# Design review: a nanobody against a Microbulbifer HicB-like antitoxin

Target, a HicB-like antitoxin domain-containing protein from Microbulbifer: MRYPVVVHNIEYAGFGAIAPDLPHCHCHAETLDETLQKMAETIFQRLEDFHAAGESPPPGGDIDALRKNPAYAGGIWAMIDVDHEQPAPNSNS

Starting binder, a 115-residue nanobody (VHH): QLQLVESGGGLVQAGGSMRLSCAASRNVPLDVVGWHRQAPGKQRELVAKISGDTTKYADSVKGRFTISRDNTKNTVYLQMNSLKVEDTAVYYCAAVLEGEFPAYWGQGTQVTVSS

In silico complex, binder last:
């Protein structure tokens, strides 16, 4: 699964990141590398949340459309690929 | 708009203690909260920050200062012990909200340590 992520440098807080297509999918860390690693873990957890609820997660959006949102202005965009294989729900459920 | 309000500053003798408080104007989740200080003629520096369960301190204050938060009051504290004249500065609270990028800054509170 691939999700766009926007990253900002925040003066004293290091780096912040958001995956706009997933609910409550954000983190902060001291370095860019830590922030990207923590985002991959956070995305994985959000996909697990959808799986546990028996729901399909939203797909990753279009970066070009997302960049137009002023809330993400000045950020650096990356695509994060998360290897999340949801066991298929029981087909009779 | 979120506002941060510092309180607790003032005049204290060297070796004394003081507690600063930082309260948010709205009850919203704070992700990273920090205390910074700026002494006359110096650049602003991070003193302490708290994120989740993790705390971090400047070397100059380790063992003397303690940052803590009360999530029920959305308030962050800086307990300052064994104060030194070099701790004299304007102290600022700063916070980043969960899921947001901009940091919010308080107006600052003066701490003056007399010998």
């Amino acid at each position: 699964m691939r999700y766009p992520v926007v990253v900002h440098n925040i003066e004293y807080a290091g780096f912040g990141a958001i995956a706009p297509d997933l609910p409550h999918c954000h983190c902060h860390a001291e370095t860019l590398d830590e922030t990207l690693q923590k985002m991959a873990e956070t995305i994985f957890q959000r996909l697990e949340d959808f799986h546990a609820a028996g729901e399909s997660p939203p797909p990753g959006g279009d970066i070009d459309a997302l960049r137009k949102n002023p809330a993400y202005a000045g950020g650096i965009w990356a695509m994060i690929d998360v290897d999340h294989e949801q066991p298929a729900p029981n087909s009779n459920s | 708009q979120l506002q941060l309000v510092e309180s607790g500053g003032g005049l204290v003798q060297a070796g004394g203690s003081m507690r600063l408080s930082c309260a948010a104007s709205r009850n919203v989740p704070l992700d990273v909260v920090g205390w910074h200080r700026q002494a006359p003629g110096k650049q602003r520096e991070l003193v302490a920050k708290i994120s989740g369960d993790t705390t971090k301190y400047a070397d100059s204050v380790k063992g003397r200062f303690t940052i803590s938060r009360d999530n029920t009051k959305n308030t962050v504290y800086l307990q300052m012990n064994s104060l030194k004249v070099e701790d004299t500065a304007v102290y600022y609270c700063a916070a980043v909200l969960e899921g947001e990028f901009p940091a919010y800054w308080g107006q600052g509170t003066q701490v003056t340590v007399s010998s």

The site lay on the target's strands, at V6, H8, I10, A13, G14, G16 to I18, H26, H28 and A29, with Y12 and E30 in loops. The starting binder surrounded target Y12 with V32, H36, L46, A94 and V96, and laid F101 across the strands. Binder K49 and K56 formed salt bridges with target E30, and binder R44 formed one with target E11.

Every structure and binding outcome here came from computation, not experiment. Residues are numbered sequentially along each chain, without an antibody numbering scheme. Each variant was made from the best design so far, called the reference, and compared with it.

## CDR3 on the strands and the residues around target Y12

Variant 1 changed V to L at position 33, G to Q at 99 and F to L at 101, and the computed verdict was a loss. In CDR3, F101 had rested on target V6, H8, G16, A17 and I18. Binder V33 had only grazed target Y12, as G99 had target I18 and H26. The variant could not be placed reliably, so no new contacts were available to explain the loss.

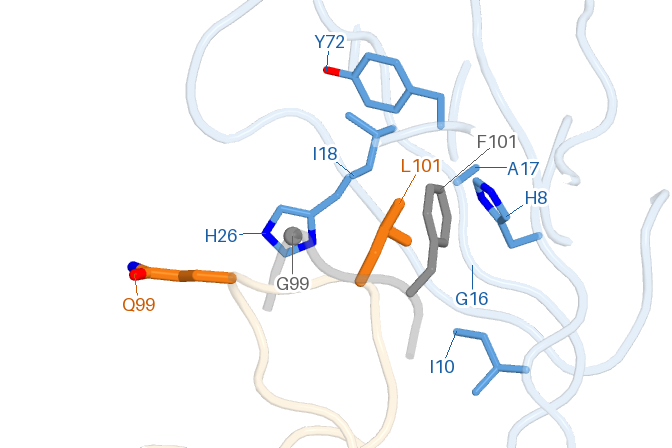
F to L at 101 and G to Q at 99 near target H8, I18 and H26, with old side chains gray, new ones orange and target residues blue. Dashes in these pictures mark polar contacts in a single prediction; the text counts only contacts that most of the models share.

With F to I at position 101 alone, variant 2 was predicted to grip the target less well. No dependable binding geometry emerged. Isoleucine is hydrophobic but branches next to the backbone, so it may have fitted poorly where the flat ring had covered target G16 and A17.

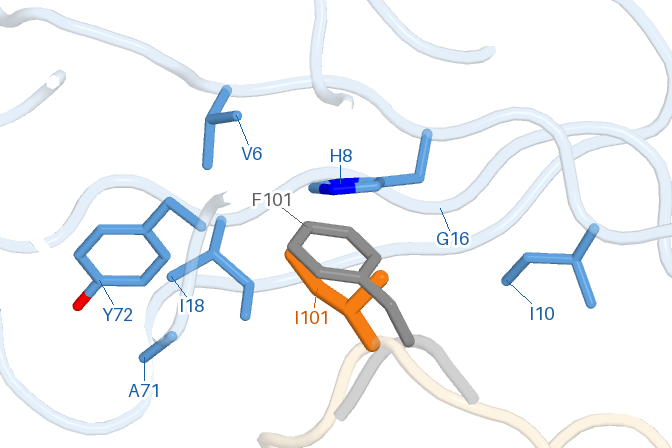
F to I at 101, with target V6, H8, G16 and I18.

For predicted binding, variant 3's combination of V to Q at position 32, K to W at 49 and E to N at 98 was harmful. Binder V32 had contacted target Y12, A13 and H28, and E98 had leaned on target H26. Binder K49 had bonded to the target's Y12 backbone and paired with its E30. Tryptophan cannot make that salt bridge, but the new arrangement was uncertain and any of the changes could have contributed.

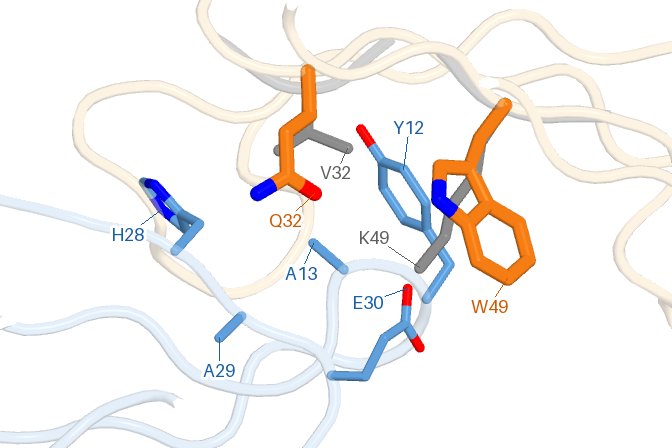
V to Q at 32 and K to W at 49, overlaid on the reference pose near target Y12, H28 and E30.

Adding V to G at position 33 and F to L at 101, in variant 4, was expected to weaken binding. The changes removed a side chain that had brushed target Y12 and shrank the one covering the strands. With no trustworthy model of the complex, their effects could not be separated.

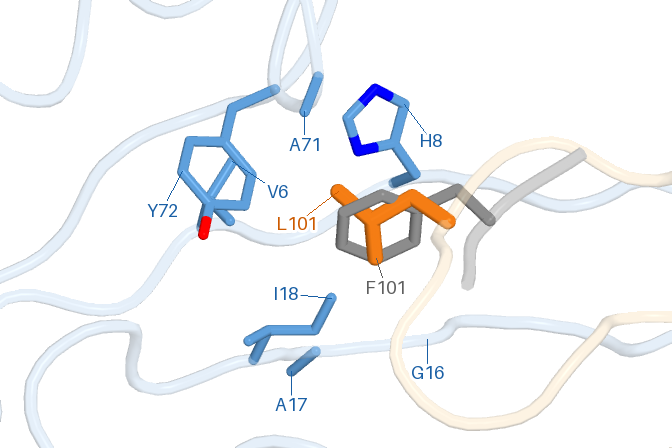
F to L at 101, with target V6, H8 and G16 to I18.

Relative to the reference, variant 5, with A to M at position 95, V to Y at 96 and E to T at 98, was predicted to bind worse. Binder A95 and V96 had both made backbone hydrogen bonds to target Y12, and V96 had nestled among target I10, Y12 and H28. Larger side chains may have crowded this stretch, although no reliable placement confirmed it.

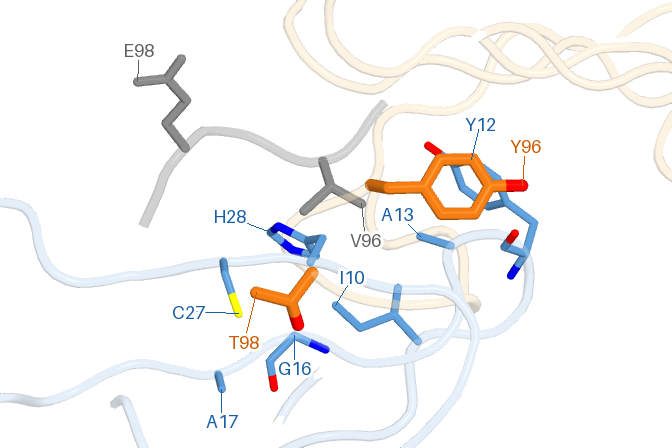
E to T at 98 and V to Y at 96, overlaid on the reference pose near target I10, Y12 and H28.

In variant 6, V to F at position 96 reduced the modelled affinity, and the binder's position became uncertain. Because this change stood alone and kept the side chain nonpolar, it suggested that the space among target I10, Y12 and H28 suited a compact group better than an aromatic ring.

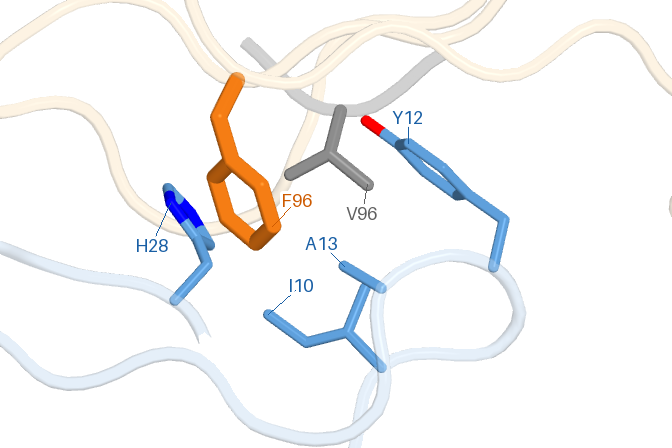
V to F at 96, with target I10, Y12, A13 and H28.

Variant 7 changed E to L at position 98, and the computed result was a loss. The glutamate had lain against target H26, whereas the leucine variant gave no credible complex. A histidine can donate a hydrogen bond or carry a positive charge, so an acidic neighbour plausibly suited it better than a hydrocarbon.

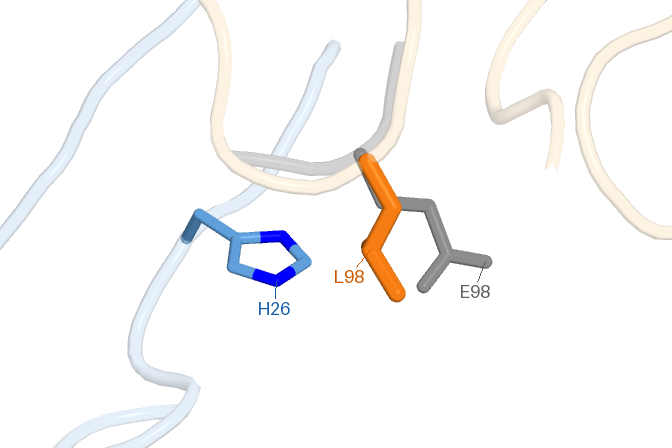
E to L at 98, overlaid on the reference pose beside target H26.

With D to T at position 31, A to I at 94 and V to S at 96, variant 8 had a weaker predicted grip. Binder D31 had hydrogen-bonded to target H28, while A94 and V96 had both pressed against target Y12. Extra bulk at 94 or lost nonpolar surface at 96 might have disturbed that fit, but the model was too uncertain to say.

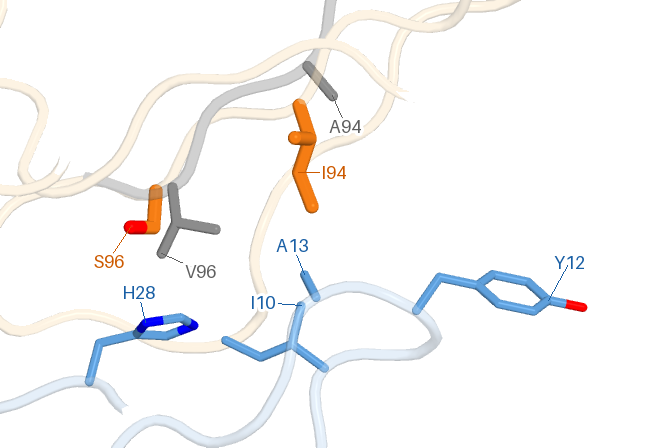
V to S at 96 and A to I at 94, with target I10, Y12 and H28.

In variant 9, V to W at position 96, E to L at 98 and F to T at 101 together harmed predicted binding. Each replaced a CDR3 side chain that had contacted the target, and no clear binding mode remained. The result agreed with the separate losses from an aromatic residue at 96 and leucine at 98.

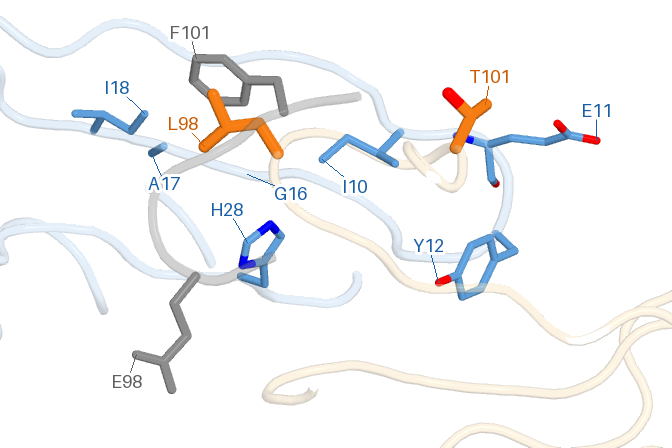
F to T at 101 and E to L at 98, overlaid on the reference pose near target G16 to I18 and H28.

Introducing A to Y at position 95 and F to L at 101, in variant 10, was expected to loosen binding. Binder A95 had engaged target Y12 through a backbone hydrogen bond, so a large ring there might have shifted the base of CDR3. The complex was poorly defined, and neither change could be blamed alone.

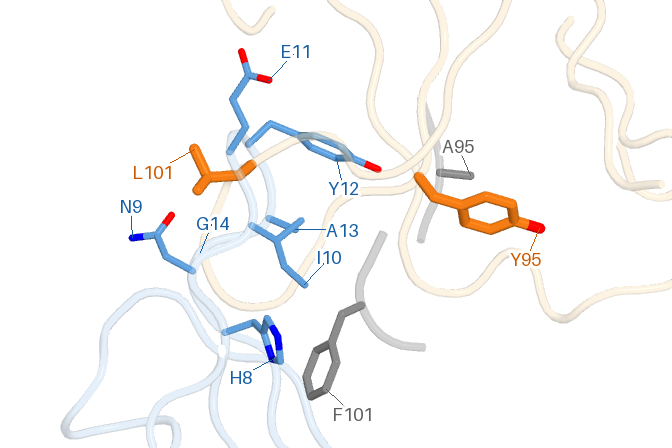
F to L at 101 and A to Y at 95, overlaid on the reference pose along target H8 to G14.

Compared with the reference, variant 11, carrying G to I at position 34, K to L at 49 and F to V at 101, was modelled as the poorer binder. It had no convincing placement. Binder G34 had skimmed target Y12, perhaps leaving little room for a side chain, and leucine could not reproduce the lysine's polar links to target Y12 and E30.

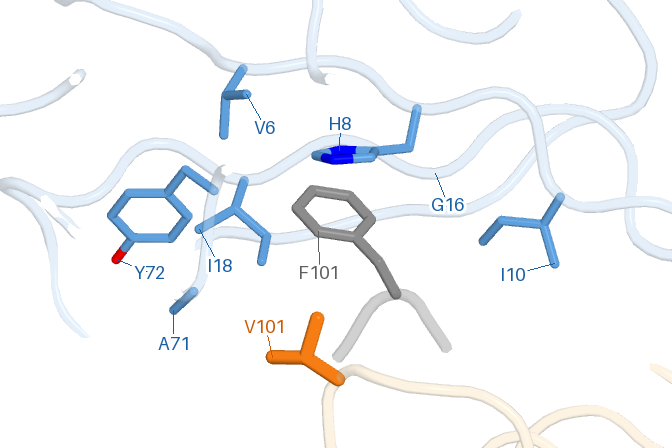
F to V at 101, overlaid on the reference pose near target V6, H8, G16 and I18.

Variant 12, with A to Y at position 94 and F to V at 101, lowered the computed affinity and left the binding geometry unresolved. A tyrosine may not have fitted where the small alanine met target Y12, and valine would reach less of the strands than phenylalanine. The starting design was still the reference.

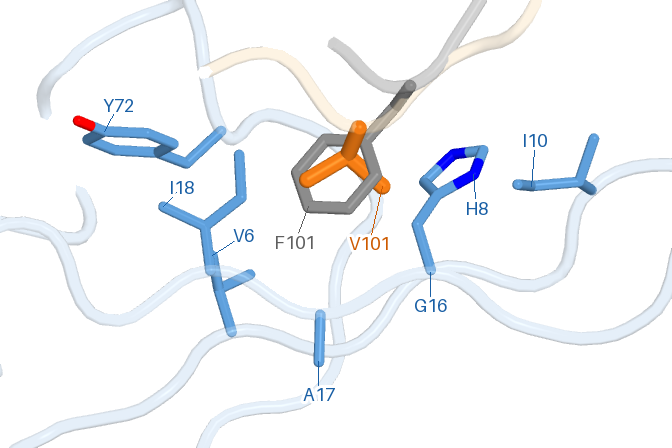
F to V at 101, with target V6, H8 and G16 to I18.

Variant 13 changed D to V at position 31, F to L at 101 and P to R at 102, and the computed verdict was a gain. Binder L101 kept the ring's contacts with target V6, H8, G16, A17 and I18. Binder R102 grazed target I10, where proline had made no lasting contact. Binder V31 gave up the aspartate's hold on target H28, and the backbone hydrogen bonds from binder V32, A94 and A95 to target Y12 disappeared.

These contacts did not explain the gain. Leucine at 101 had also appeared in losing variants, so its neighbours probably mattered, and removing the proline may have let CDR3 settle differently. All three changes were carried forward.

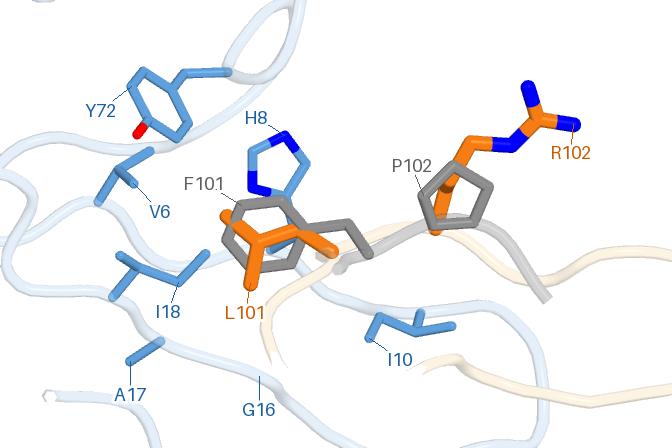
F to L at 101 and P to R at 102, with target V6, H8, I10 and G16 to I18.

With V to G at position 33 and A to S at 103, variant 14 was predicted to grip about as well as the new reference. Position 33 made no persistent target contact before or after. At 103, alanine had brushed target I10, and serine brushed both I10 and E11. Such marginal contacts were consistent with a neutral result, and neither change was kept.

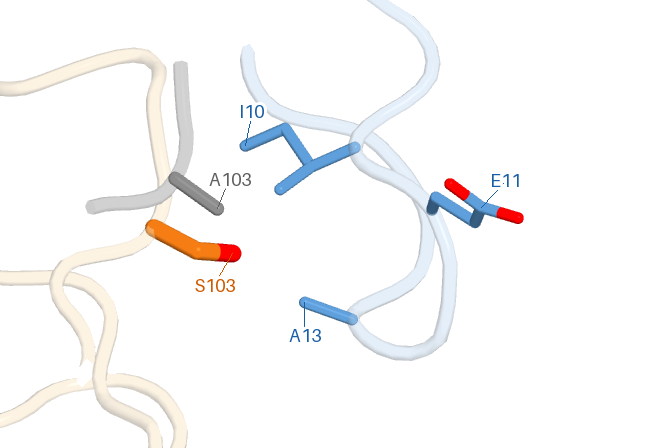
A to S at 103, with target I10, E11 and A13.

## CDR2 and CDR1 beside target A13 and E30

For predicted binding, S to R at position 51 was beneficial in variant 15. This CDR2 serine had only just reached target H28 and E30. Arginine formed a salt bridge with target E30, lay along A29 and E30, and hydrogen-bonded to the A13 backbone. Its length and positive charge probably let it span a gap that serine could not. Binder V31 gained packing against target H28 as V32 lost it, and binder V32 and L46 gained packing against target Y12. This variant became the reference.

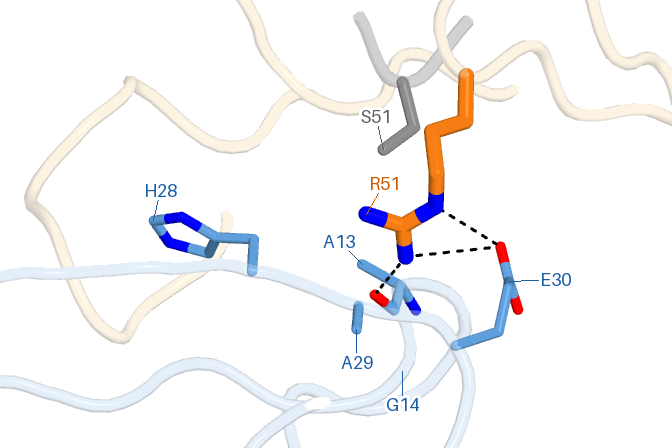
S to R at 51, with target A13, H28, A29 and E30.

Adding R to I at position 51 and A to I at 95, in variant 16, was expected to weaken binding. Binder I51 contacted target H28, A29 and E30 but lacked the salt bridge and hydrogen bond. Position 95 lost a backbone hydrogen bond to target Y12 that was present in this reference. Binder V32, L46 and K49 also stopped packing against that tyrosine, although W105 began to. Either change could have caused the loss, and both were dropped.

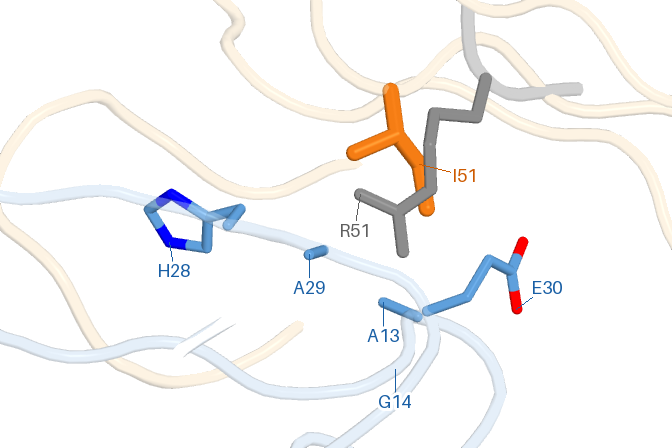
R to I at 51, with target A13, H28, A29 and E30.

Relative to the reference, V to L at position 32 gave variant 17 poorer predicted binding. In CDR1, leucine met target Y12 and A13 as valine had, and binder W105 gained contact with target Y12. The contacts offered no clear cause, though the longer side chain may have fitted less comfortably. Valine was retained.

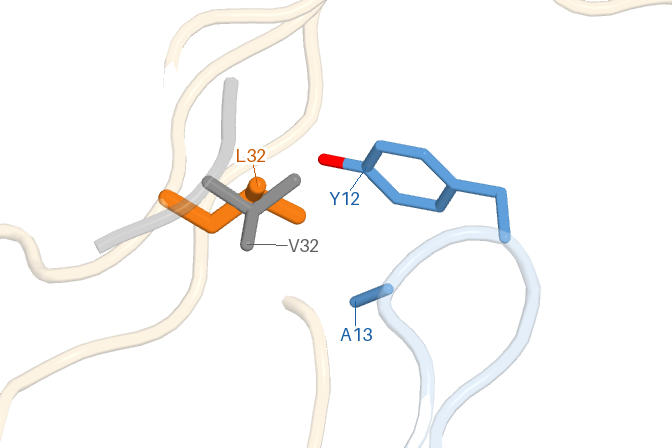
V to L at 32, with target Y12 and A13.

## CDR3 and CDR2 along target H26 to E30

Variant 18, with L to I at position 97 and E to D at 98, raised the modelled affinity. Position 97 stayed in glancing contact with target H28. Where binder E98 had simply rested against target H26, D98 hydrogen-bonded to it, and binder G99 gained a backbone hydrogen bond to target H28. The shorter acid may have aligned the loop better with these histidines, but its effect was not isolated. Both changes entered the reference.

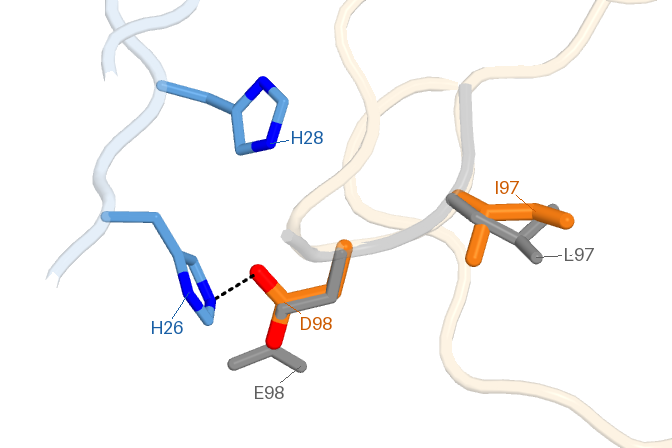
E to D at 98 and L to I at 97, with target H26 and H28.

Variant 19 changed K to V at position 49, R to T at 51 and V to Y at 96, and the computed verdict was a large loss. Positions 49 and 51 lost their salt bridges to target E30 and their hydrogen bonds to the target backbone. Binder V49 merely grazed target Y12, and T51 bonded to target H28 instead. Binder Y96 spread from target I10 to H8 and Y12 and bonded to the E11 backbone.

The binder also shifted: its G99 lost the bond to target H28, and its L101 left target G16 and A17 while gaining Y72. The new contacts, including those of binder V32 with target I10 and Y12, apparently did not make up for the lost ones. The reference was unchanged.

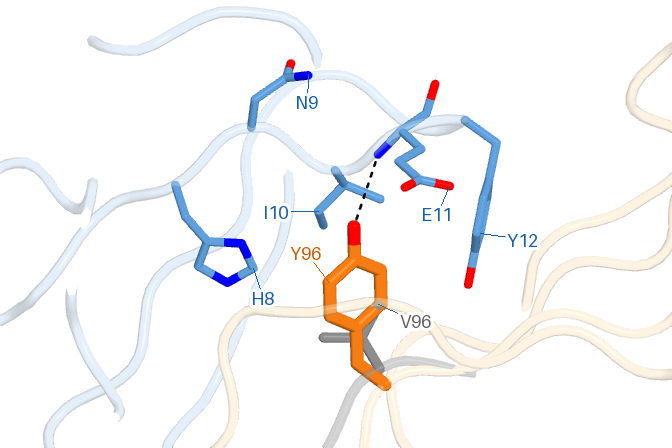
V to Y at 96 along target H8 to Y12, with the earlier binder overlaid on the new pose.

## The whole interface

The best design was variant 18. It carried D to V at position 31, S to R at 51, L to I at 97, E to D at 98, F to L at 101 and P to R at 102. It was predicted to bind far better than the starting design, with moderate confidence in the modelled interface.

Final sequence: QLQLVESGGGLVQAGGSMRLSCAASRNVPLVVVGWHRQAPGKQRELVAKIRGDTTKYADSVKGRFTISRDNTKNTVYLQMNSLKVEDTAVYYCAAVIDGELRAYWGQGTQVTVSS

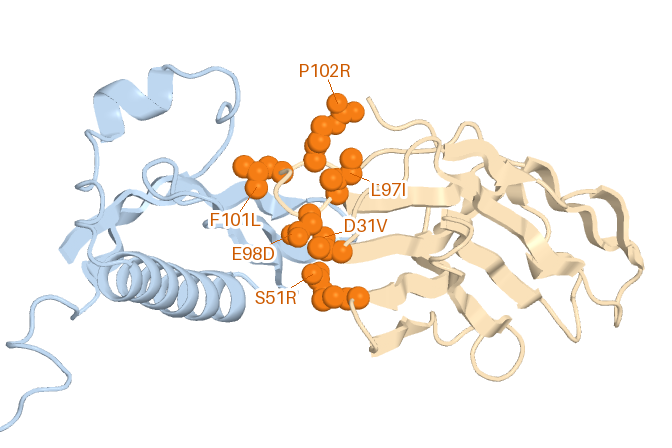
The final complex, with the target pale blue, the binder pale orange and side chains that differ from the start as orange spheres.

The predictions favored long, positively charged side chains at binder positions 49 and 51, able to pair with target E30 while bonding to the nearby target backbone. Arginine at 51 was the only gain traced to a single change. Along the target's histidines, they favored aspartate at binder 98 facing H26, introduced together with isoleucine at 97. The binder's G99 backbone and V31 met target H28.

Elsewhere, the favored contacts were largely nonpolar and closely sized. Binder H36, L46 and W105 held target Y12, while compact valines at 32 and 96 met target A13 and I10. Leucine at 101 covered target H8 and G16 to I18, though it came out ahead only when accompanied by binder V31 and R102.

The single changes argued against leucine at 32 or 98, phenylalanine at 96 and isoleucine at 101. With less certainty, because they came in combinations, the predictions also disfavored bulky residues at 94 and 95, other aromatic rings at 96, valine or threonine at 101, and loss of the positive charge at 49 or 51.